Substitutions in an antibody Fv against the coatomer alpha subunit

Target, eukaryotic coatomer alpha subunit (possibly a single domain): RKQSPASKSGLSFHPKRPWILTSLHNGVIQLWDYRMCTLIDKFDEHDGPVRGIDFHKQQPLFVSGGDDYKIKVWNYKLRRCLFTLLGHLDYIRTTFFHHEYPWILSASDDQTIRVWNWQSRTCVL

Starting Fv, with each chain numbered sequentially: VH: QVQLVQSGAEVKKPGSSVKVSCKASGGTLRRGVISWVRQAPGQGLEWIGGIIFEDGTTNYNAKFQGRVTITVDKSTTTAYMELSSLRSEDTAVYFCARGKPNDKPSALLVWGQGTTVTVSS VL: DIQMTQSPSSLSASVGDRVTITCKASQSIKNKLAWYQQKPGKAPKFLIYAIDILFSGVPDRFSGSGSGTDFTLTISSLQPEDFATYFCQQFYEYPLTFGQGTKLEIK

Co-folded model of the target and the binder:
Amino acid sequence: RKQSPASKSGLSFHPKRPWILTSLHNGVIQLWDYRMCTLIDKFDEHDGPVRGIDFHKQQPLFVSGGDDYKIKVWNYKLRRCLFTLLGHLDYIRTTFFHHEYPWILSASDDQTIRVWNWQSRTCVL
Amino acid sequence: QVQLVQSGAEVKKPGSSVKVSCKASGGTLRRGVISWVRQAPGQGLEWIGGIIFEDGTTNYNAKFQGRVTITVDKSTTTAYMELSSLRSEDTAVYFCARGKPNDKPSALLVWGQGTTVTVSS
Amino acid sequence: DIQMTQSPSSLSASVGDRVTITCKASQSIKNKLAWYQQKPGKAPKFLIYAIDILFSGVPDRFSGSGSGTDFTLTISSLQPEDFATYFCQQFYEYPLTFGQGTKLEIK
Repeated sequence: RKQSPASKSGLSFHPKRPWILTSLHNGVIQLWDYRMCTLIDKFDEHDGPVRGIDFHKQQPLFVSGGDDYKIKVWNYKLRRCLFTLLGHLDYIRTTFFHHEYPWILSASDDQTIRVWNWQSRTCVL
Repeated sequence: QVQLVQSGAEVKKPGSSVKVSCKASGGTLRRGVISWVRQAPGQGLEWIGGIIFEDGTTNYNAKFQGRVTITVDKSTTTAYMELSSLRSEDTAVYFCARGKPNDKPSALLVWGQGTTVTVSS
Repeated sequence: DIQMTQSPSSLSASVGDRVTITCKASQSIKNKLAWYQQKPGKAPKFLIYAIDILFSGVPDRFSGSGSGTDFTLTISSLQPEDFATYFCQQFYEYPLTFGQGTKLEIK
């Protein structure tokens, strides 16, 4: 049996804390403590399903990408969206941080893969 | 990359009709909205109407209602705008443009190159 | 229909100048305001989404601000390629409407 609109779309584990980010089909991003089974926070600024979600390995950041063509970089310590990247022209299927460089990689139904520098907030590829 | 390529320039007589095509490539158009905008010589931009590619739902500027028909052909990924009962003041460059499907209405992110339509006797 | 009024209609400026173009809506459009650049003989080019979000590839010398009914496009240090006509456009409700344009010319 499917669950809509609360069906899960994406998942990311925090590198150190017992935390998980889950992105729901309705566009809400939830931060959970999976050992305590408690909801820590919600992030609800996307205008559609969020399919890409990823914690940064070192910084208190995560990245999200959705069907609204938007990539958002969030600070979960400050509990807010830092900025929005726009350039994809169709649904964003995945977003994640590069393991070393200050890059976000994103793939979209617009048949492109883009590389973004999240320090300069520019598309580099 | 998403691209919009329009049909070539047309010269028409008053009272006739013109049909301009807008072929889209790159990306998935099933979720796109195609709008038509015209620009008379030396003038600003005027929205004519738009169509949701997936279901064919149209919205027209009341100024053009009754003279304009916007359609899509899903098999060729092409949108069409037909303007009838042409007058000299319909002389303009006609653009197609694609918006975001989640915005209703939407900003126009990608534009075709434009099609010049000249109406003269 | 929502009327979009730009000011000024034309502007002469030199390379390196800071220029400001304003756009006023006849009613609140919240943040549903886009900016376009158009060079002679070319299609408009999308610049800014929802007041202040630059589209990918737009130089960071472009910025937008405002709210509700009053909006501003700023070019912080004018470059030769920036001489063009600029349009604002509301996407709050149908029909989509544009400002009349601001022509930015070299002094």

All structures and outcomes here are computed predictions of binding, and none is an experimental measurement.

Trial 1. Heavy-chain G27D + light-chain Y49N is predicted to be severely damaging, so the starting design remains the parent, the best design so far. In the parent, light-chain Y49 lies against target K70 and L86, and heavy-chain G27 grazes target D109, D110 and Q111. The variant cannot be placed reliably. Lost ring packing and a new acid beside two aspartates are both plausible causes.

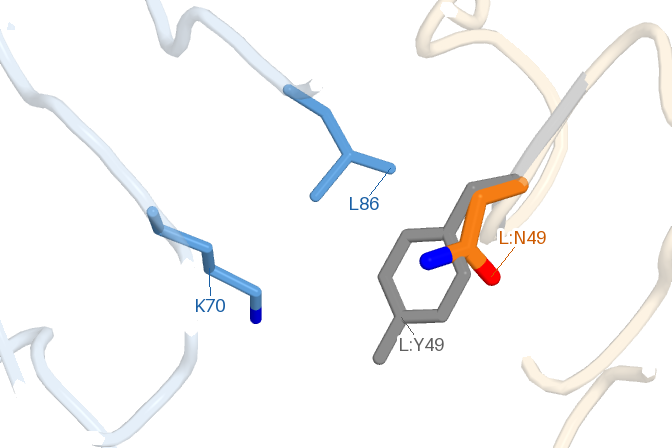
Light-chain Y49N overlaid on the parent's pose, with the old side chain gray, the new one orange, and target K70 and L86 blue. These views use one predicted model apiece and draw its polar contacts as dashes; a bond that most other predictions lack is treated as absent in the text.

Trial 2. With heavy-chain N102F, the modelled interface improves, and the variant becomes the parent. This CDR-H3 residue trades a hydrogen bond to the backbone of target D47 for packing across D47, G48, P49, D67 and D68. Although these target loops are acidic, a broad ring apparently suits them better than a small amide.

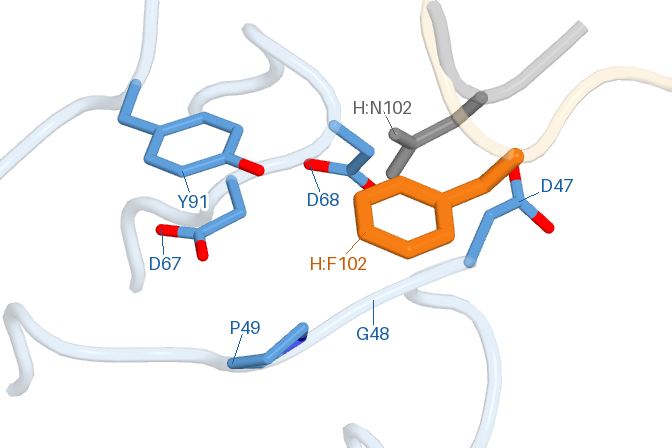
Heavy-chain N102F with target D47, G48, P49, D67 and D68.

Trial 3. Heavy-chain G32S + R98K scores above the parent and is carried forward. In CDR-H3, lysine preserves the arginine's hydrogen bonds to target Y69 and the L89 backbone. In CDR-H1, serine brushes target Y69, where glycine had no consistent contact. These small differences do not reveal which substitution helps.

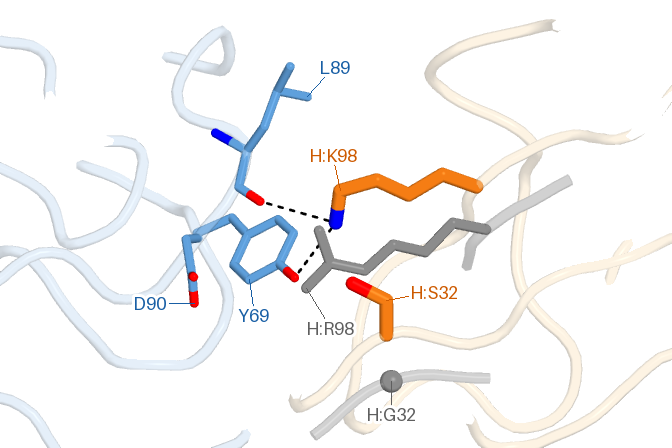
Heavy-chain G32S + R98K with target Y69, L89 and D90.

Trial 4. For heavy-chain D103N + light-chain S56Y, the predicted effect is strongly negative. The CDR-L2 tyrosine keeps the main-chain hydrogen bond with target L86, packs against G87, R114, W116 and C123, and bonds to the L125 backbone, but loses serine's hydrogen bond to R114. In the heavy chain, N103 removes a negative charge near target D47, K104 gains a salt bridge to that residue, and K100 loses its bond to the target D68 backbone. Added contacts evidently do not ensure a better fit, though neither substitution can be blamed alone.

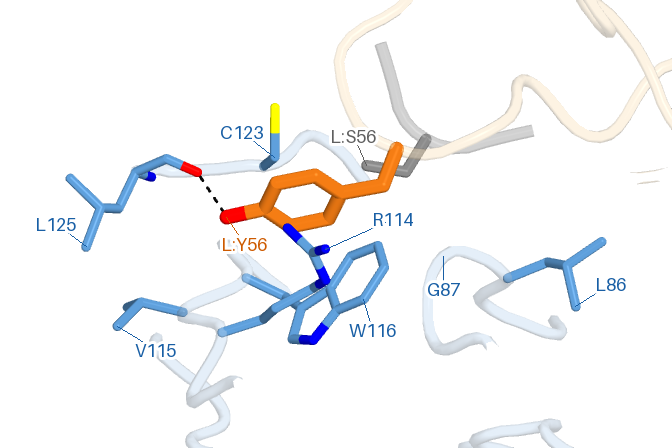
Light-chain S56Y with target L86, G87, R114, W116, C123 and L125.

Trial 5. Light-chain S56N scores below the parent. Asparagine retains the main-chain bond with target L86 and rests against W116 and C123, but the hydrogen bond to R114 again disappears. The short serine hydroxyl seems well placed for that target arginine.

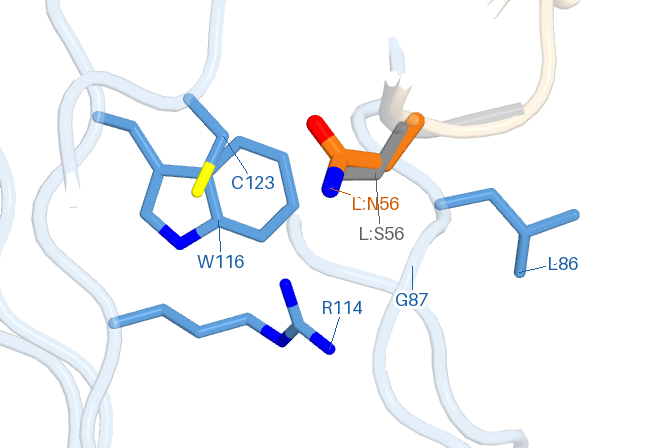
Light-chain S56N with target L86, R114, W116 and C123.

Trial 6. Heavy-chain K100F is predicted to be advantageous and joins the parent. The CDR-H3 lysine bonds to the target D68 backbone and lies against Y69, but holds its positive charge near target K70. Phenylalanine gives up the bond and spans target Y69 and L86, probably gaining from nonpolar packing and relief of repulsion. Heavy-chain CDR-H1 also adjusts: T28 gains a hydrogen bond and R30 a salt bridge to target D90, while R30 replaces R31 against target Y91.

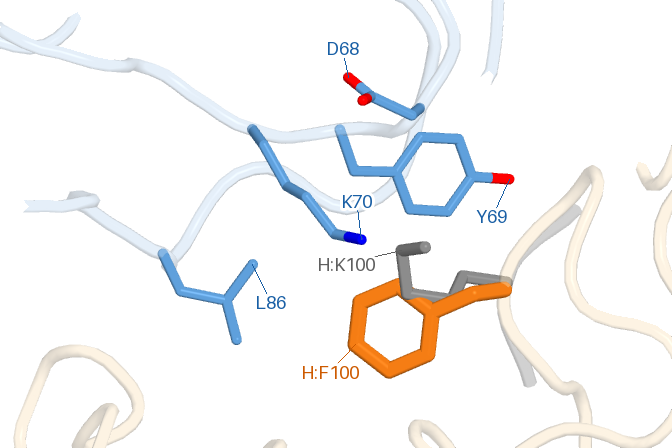
Heavy-chain K100F with target D68, Y69, K70 and L86.

Trial 7. With heavy-chain F100R, the modelled interface deteriorates sharply. The ring that covers target Y69 and L86 is gone, and no dependable binding arrangement emerges. Repulsion from target K70 may contribute, but lysine was accommodated here, so charge alone is unlikely to explain so large a loss.

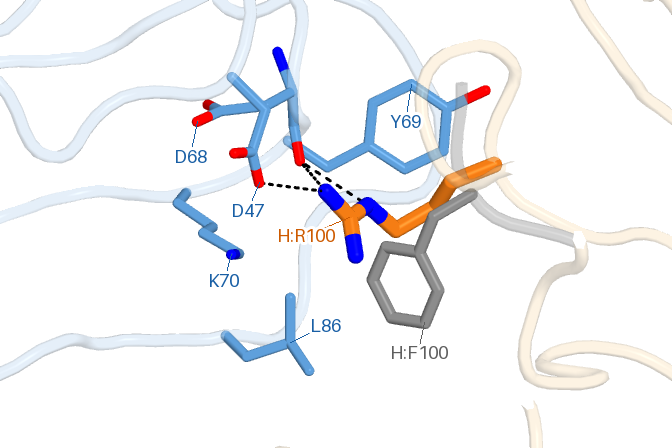
Heavy-chain F100R with target D68, Y69, K70 and L86.

Trial 8. Heavy-chain P101H scores far below the parent. Proline sits against target D68 and Y69, whereas histidine meets Y91 and the Fv shifts. Heavy-chain V2 leaves target L89, and heavy-chain T28 and R30 lose their bonds to target D90. The compact, rigid proline may hold CDR-H3 in a shape on which distant contacts depend.

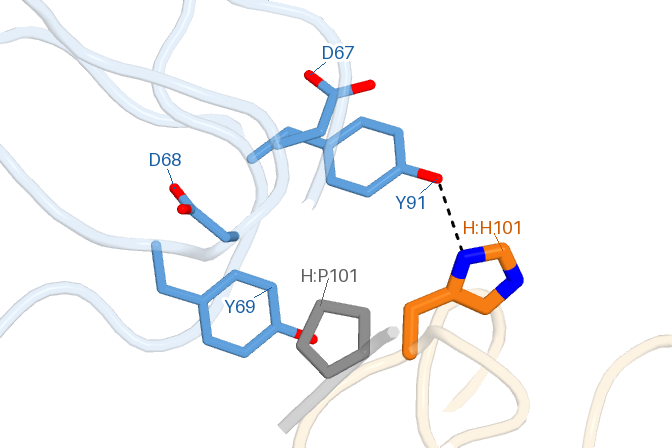
Heavy-chain P101H with target D67, D68, Y69 and Y91.

Trial 9. Heavy-chain K98I + light-chain Y49W is predicted to be highly damaging. Isoleucine touches target L89 but cannot supply lysine's hydrogen bonds, and tryptophan keeps target L86 while losing both packing and a hydrogen bond with K70. The Fv moves, taking heavy-chain T28 from target D90 to D110 and Q111. Either loss of polar anchoring could be responsible.

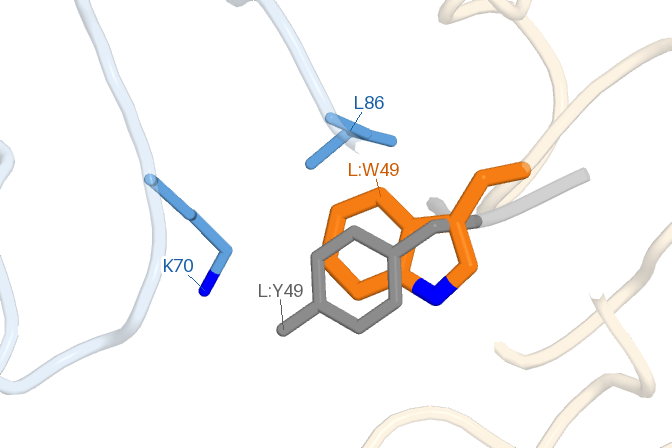
Light-chain Y49W with target K70 and L86.

Trial 10. Heavy-chain F102Y is predicted to be tolerated, scoring about level with the parent, which keeps phenylalanine. Both rings cover target D47, G48, P49, D67 and D68, and heavy-chain R30 picks up a contact with target D109. The ring appears to be what matters, with the hydroxyl adding little.

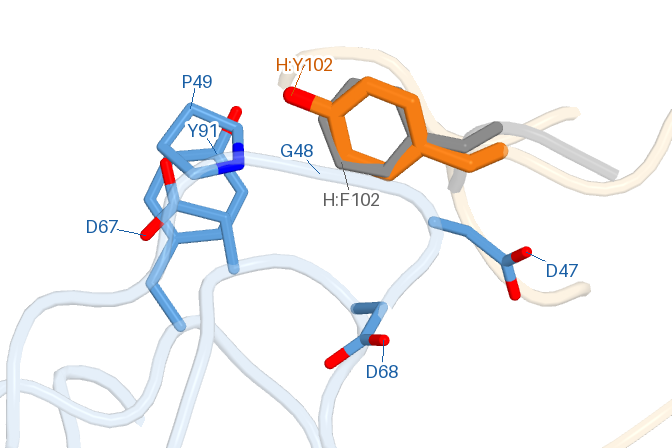
Heavy-chain F102Y with target D47, G48, P49, D67 and D68.

Trial 11. The predicted effect of light-chain Y49Q + L54E is strongly negative. The parent's framework tyrosine engages target K70 and L86, while its CDR-L2 leucine only skims L86. The variant has no trustworthy placement, so the cause is uncertain, although both substitutions bring more polar groups near a hydrophobic target residue.

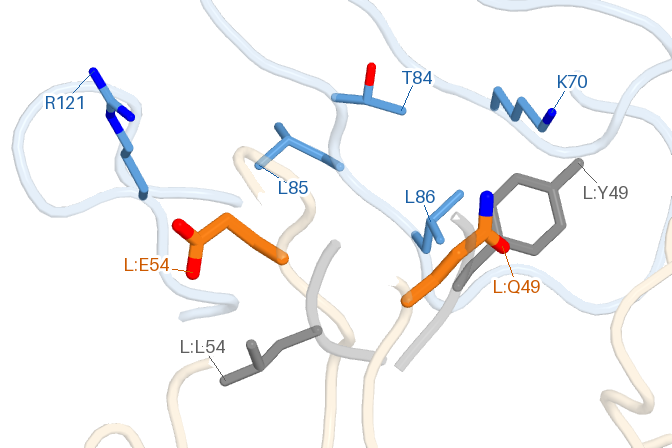
Light-chain Y49Q + L54E with target K70, T84, L85, L86 and R121.

Trial 12. With light-chain Y49F, the modelled interface deteriorates. The ring still lies against target K70 and L86, but the hydrogen bond to K70 is lost. In contrast to heavy-chain position 102, this site gives a tyrosine hydroxyl a partner, which probably explains its value.

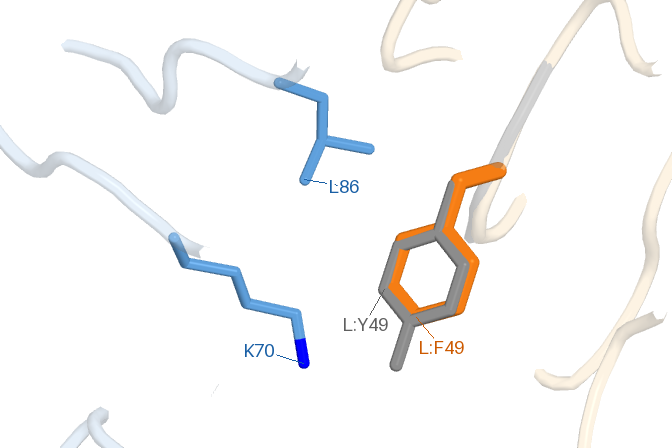
Light-chain Y49F with target K70 and L86.

Trial 13. Light-chain F55S scores far below the parent. The CDR-L2 phenylalanine covers target L86, G87 and L89, whereas serine scarcely reaches L86. This nonpolar stretch seems to need a large hydrophobic partner.

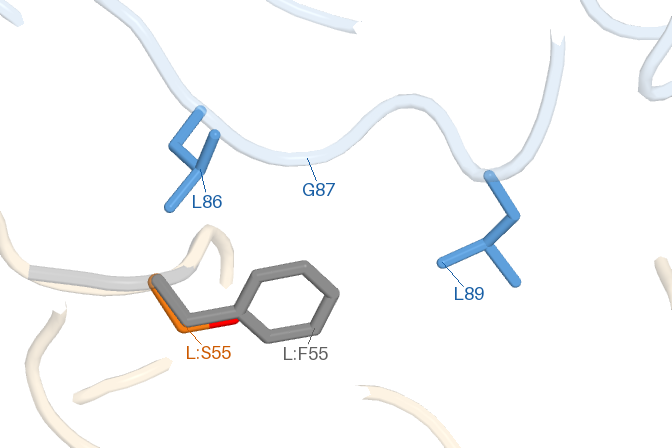
Light-chain F55S with target L86, G87 and L89.

Trial 14. Heavy-chain D103W is predicted to be damaging. It removes a like charge near target D47, but the tryptophan finds no lasting target contact. Heavy-chain K104 gains a salt bridge to target D47, and heavy-chain R30 and F100 gain packing, so the contacts do not explain the decline.

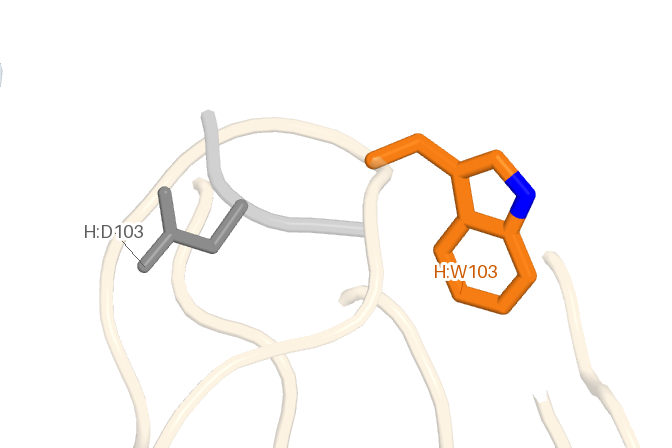
Heavy-chain D103W, with the parent overlaid on the variant's pose and no target residue near enough to draw.

Trial 15. With heavy-chain P101Y + light-chain S56T, the modelled interface deteriorates greatly. Tyrosine only grazes target Y69 and Y91 in place of proline's packing, and heavy-chain R31 takes over from T28 and R30 at target D90. Threonine keeps the main-chain bond with target L86 but lacks the bond to R114. Both losses echo earlier single substitutions, though their shares cannot be separated.

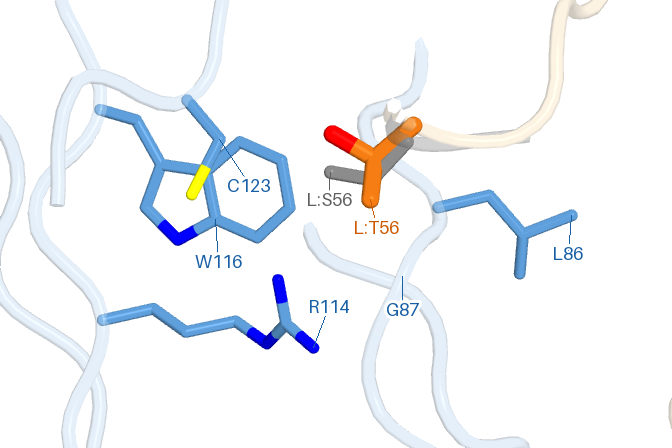
Light-chain S56T with target L86, G87, R114 and W116.

The best design is the parent from trial 6, carrying heavy-chain G32S + R98K + K100F + N102F. It scores far above the start, and its interface is predicted with confidence.

Final sequence: VH: QVQLVQSGAEVKKPGSSVKVSCKASGGTLRRSVISWVRQAPGQGLEWIGGIIFEDGTTNYNAKFQGRVTITVDKSTTTAYMELSSLRSEDTAVYFCAKGFPFDKPSALLVWGQGTTVTVSS VL: DIQMTQSPSSLSASVGDRVTITCKASQSIKNKLAWYQQKPGKAPKFLIYAIDILFSGVPDRFSGSGSGTDFTLTISSLQPEDFATYFCQQFYEYPLTFGQGTKLEIK

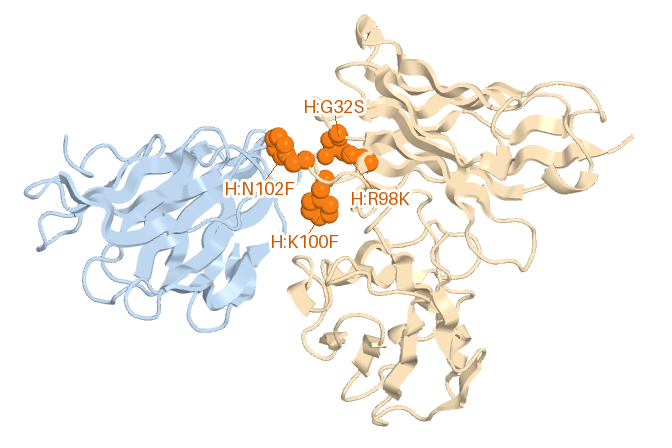
The final complex, with the target pale blue, the binder pale orange, and side chains that differ from the start as orange spheres.

The predictions favor aromatic cover for target Y69, L86, L89 and the neighbouring acidic loops: phenylalanine at heavy-chain 100 and light-chain 55, and phenylalanine or tyrosine at heavy-chain 102. They also favor proline at heavy-chain 101 and, for reasons that remain unclear, aspartate over tryptophan at 103.

Around these rings, the preferred polar groups have specific partners. Light-chain Y49 bonds to target K70, and light-chain S56 to target R114. Heavy-chain S32 and K98, favored as a pair, both bond to target Y69 in the final model, while heavy-chain T28 and R30 hold target D90. The predictions argue against positive charge at heavy-chain 100, bulky rings at heavy-chain 101, a small polar residue at light-chain 55, removing the hydroxyl of light-chain Y49, and enlarging light-chain S56.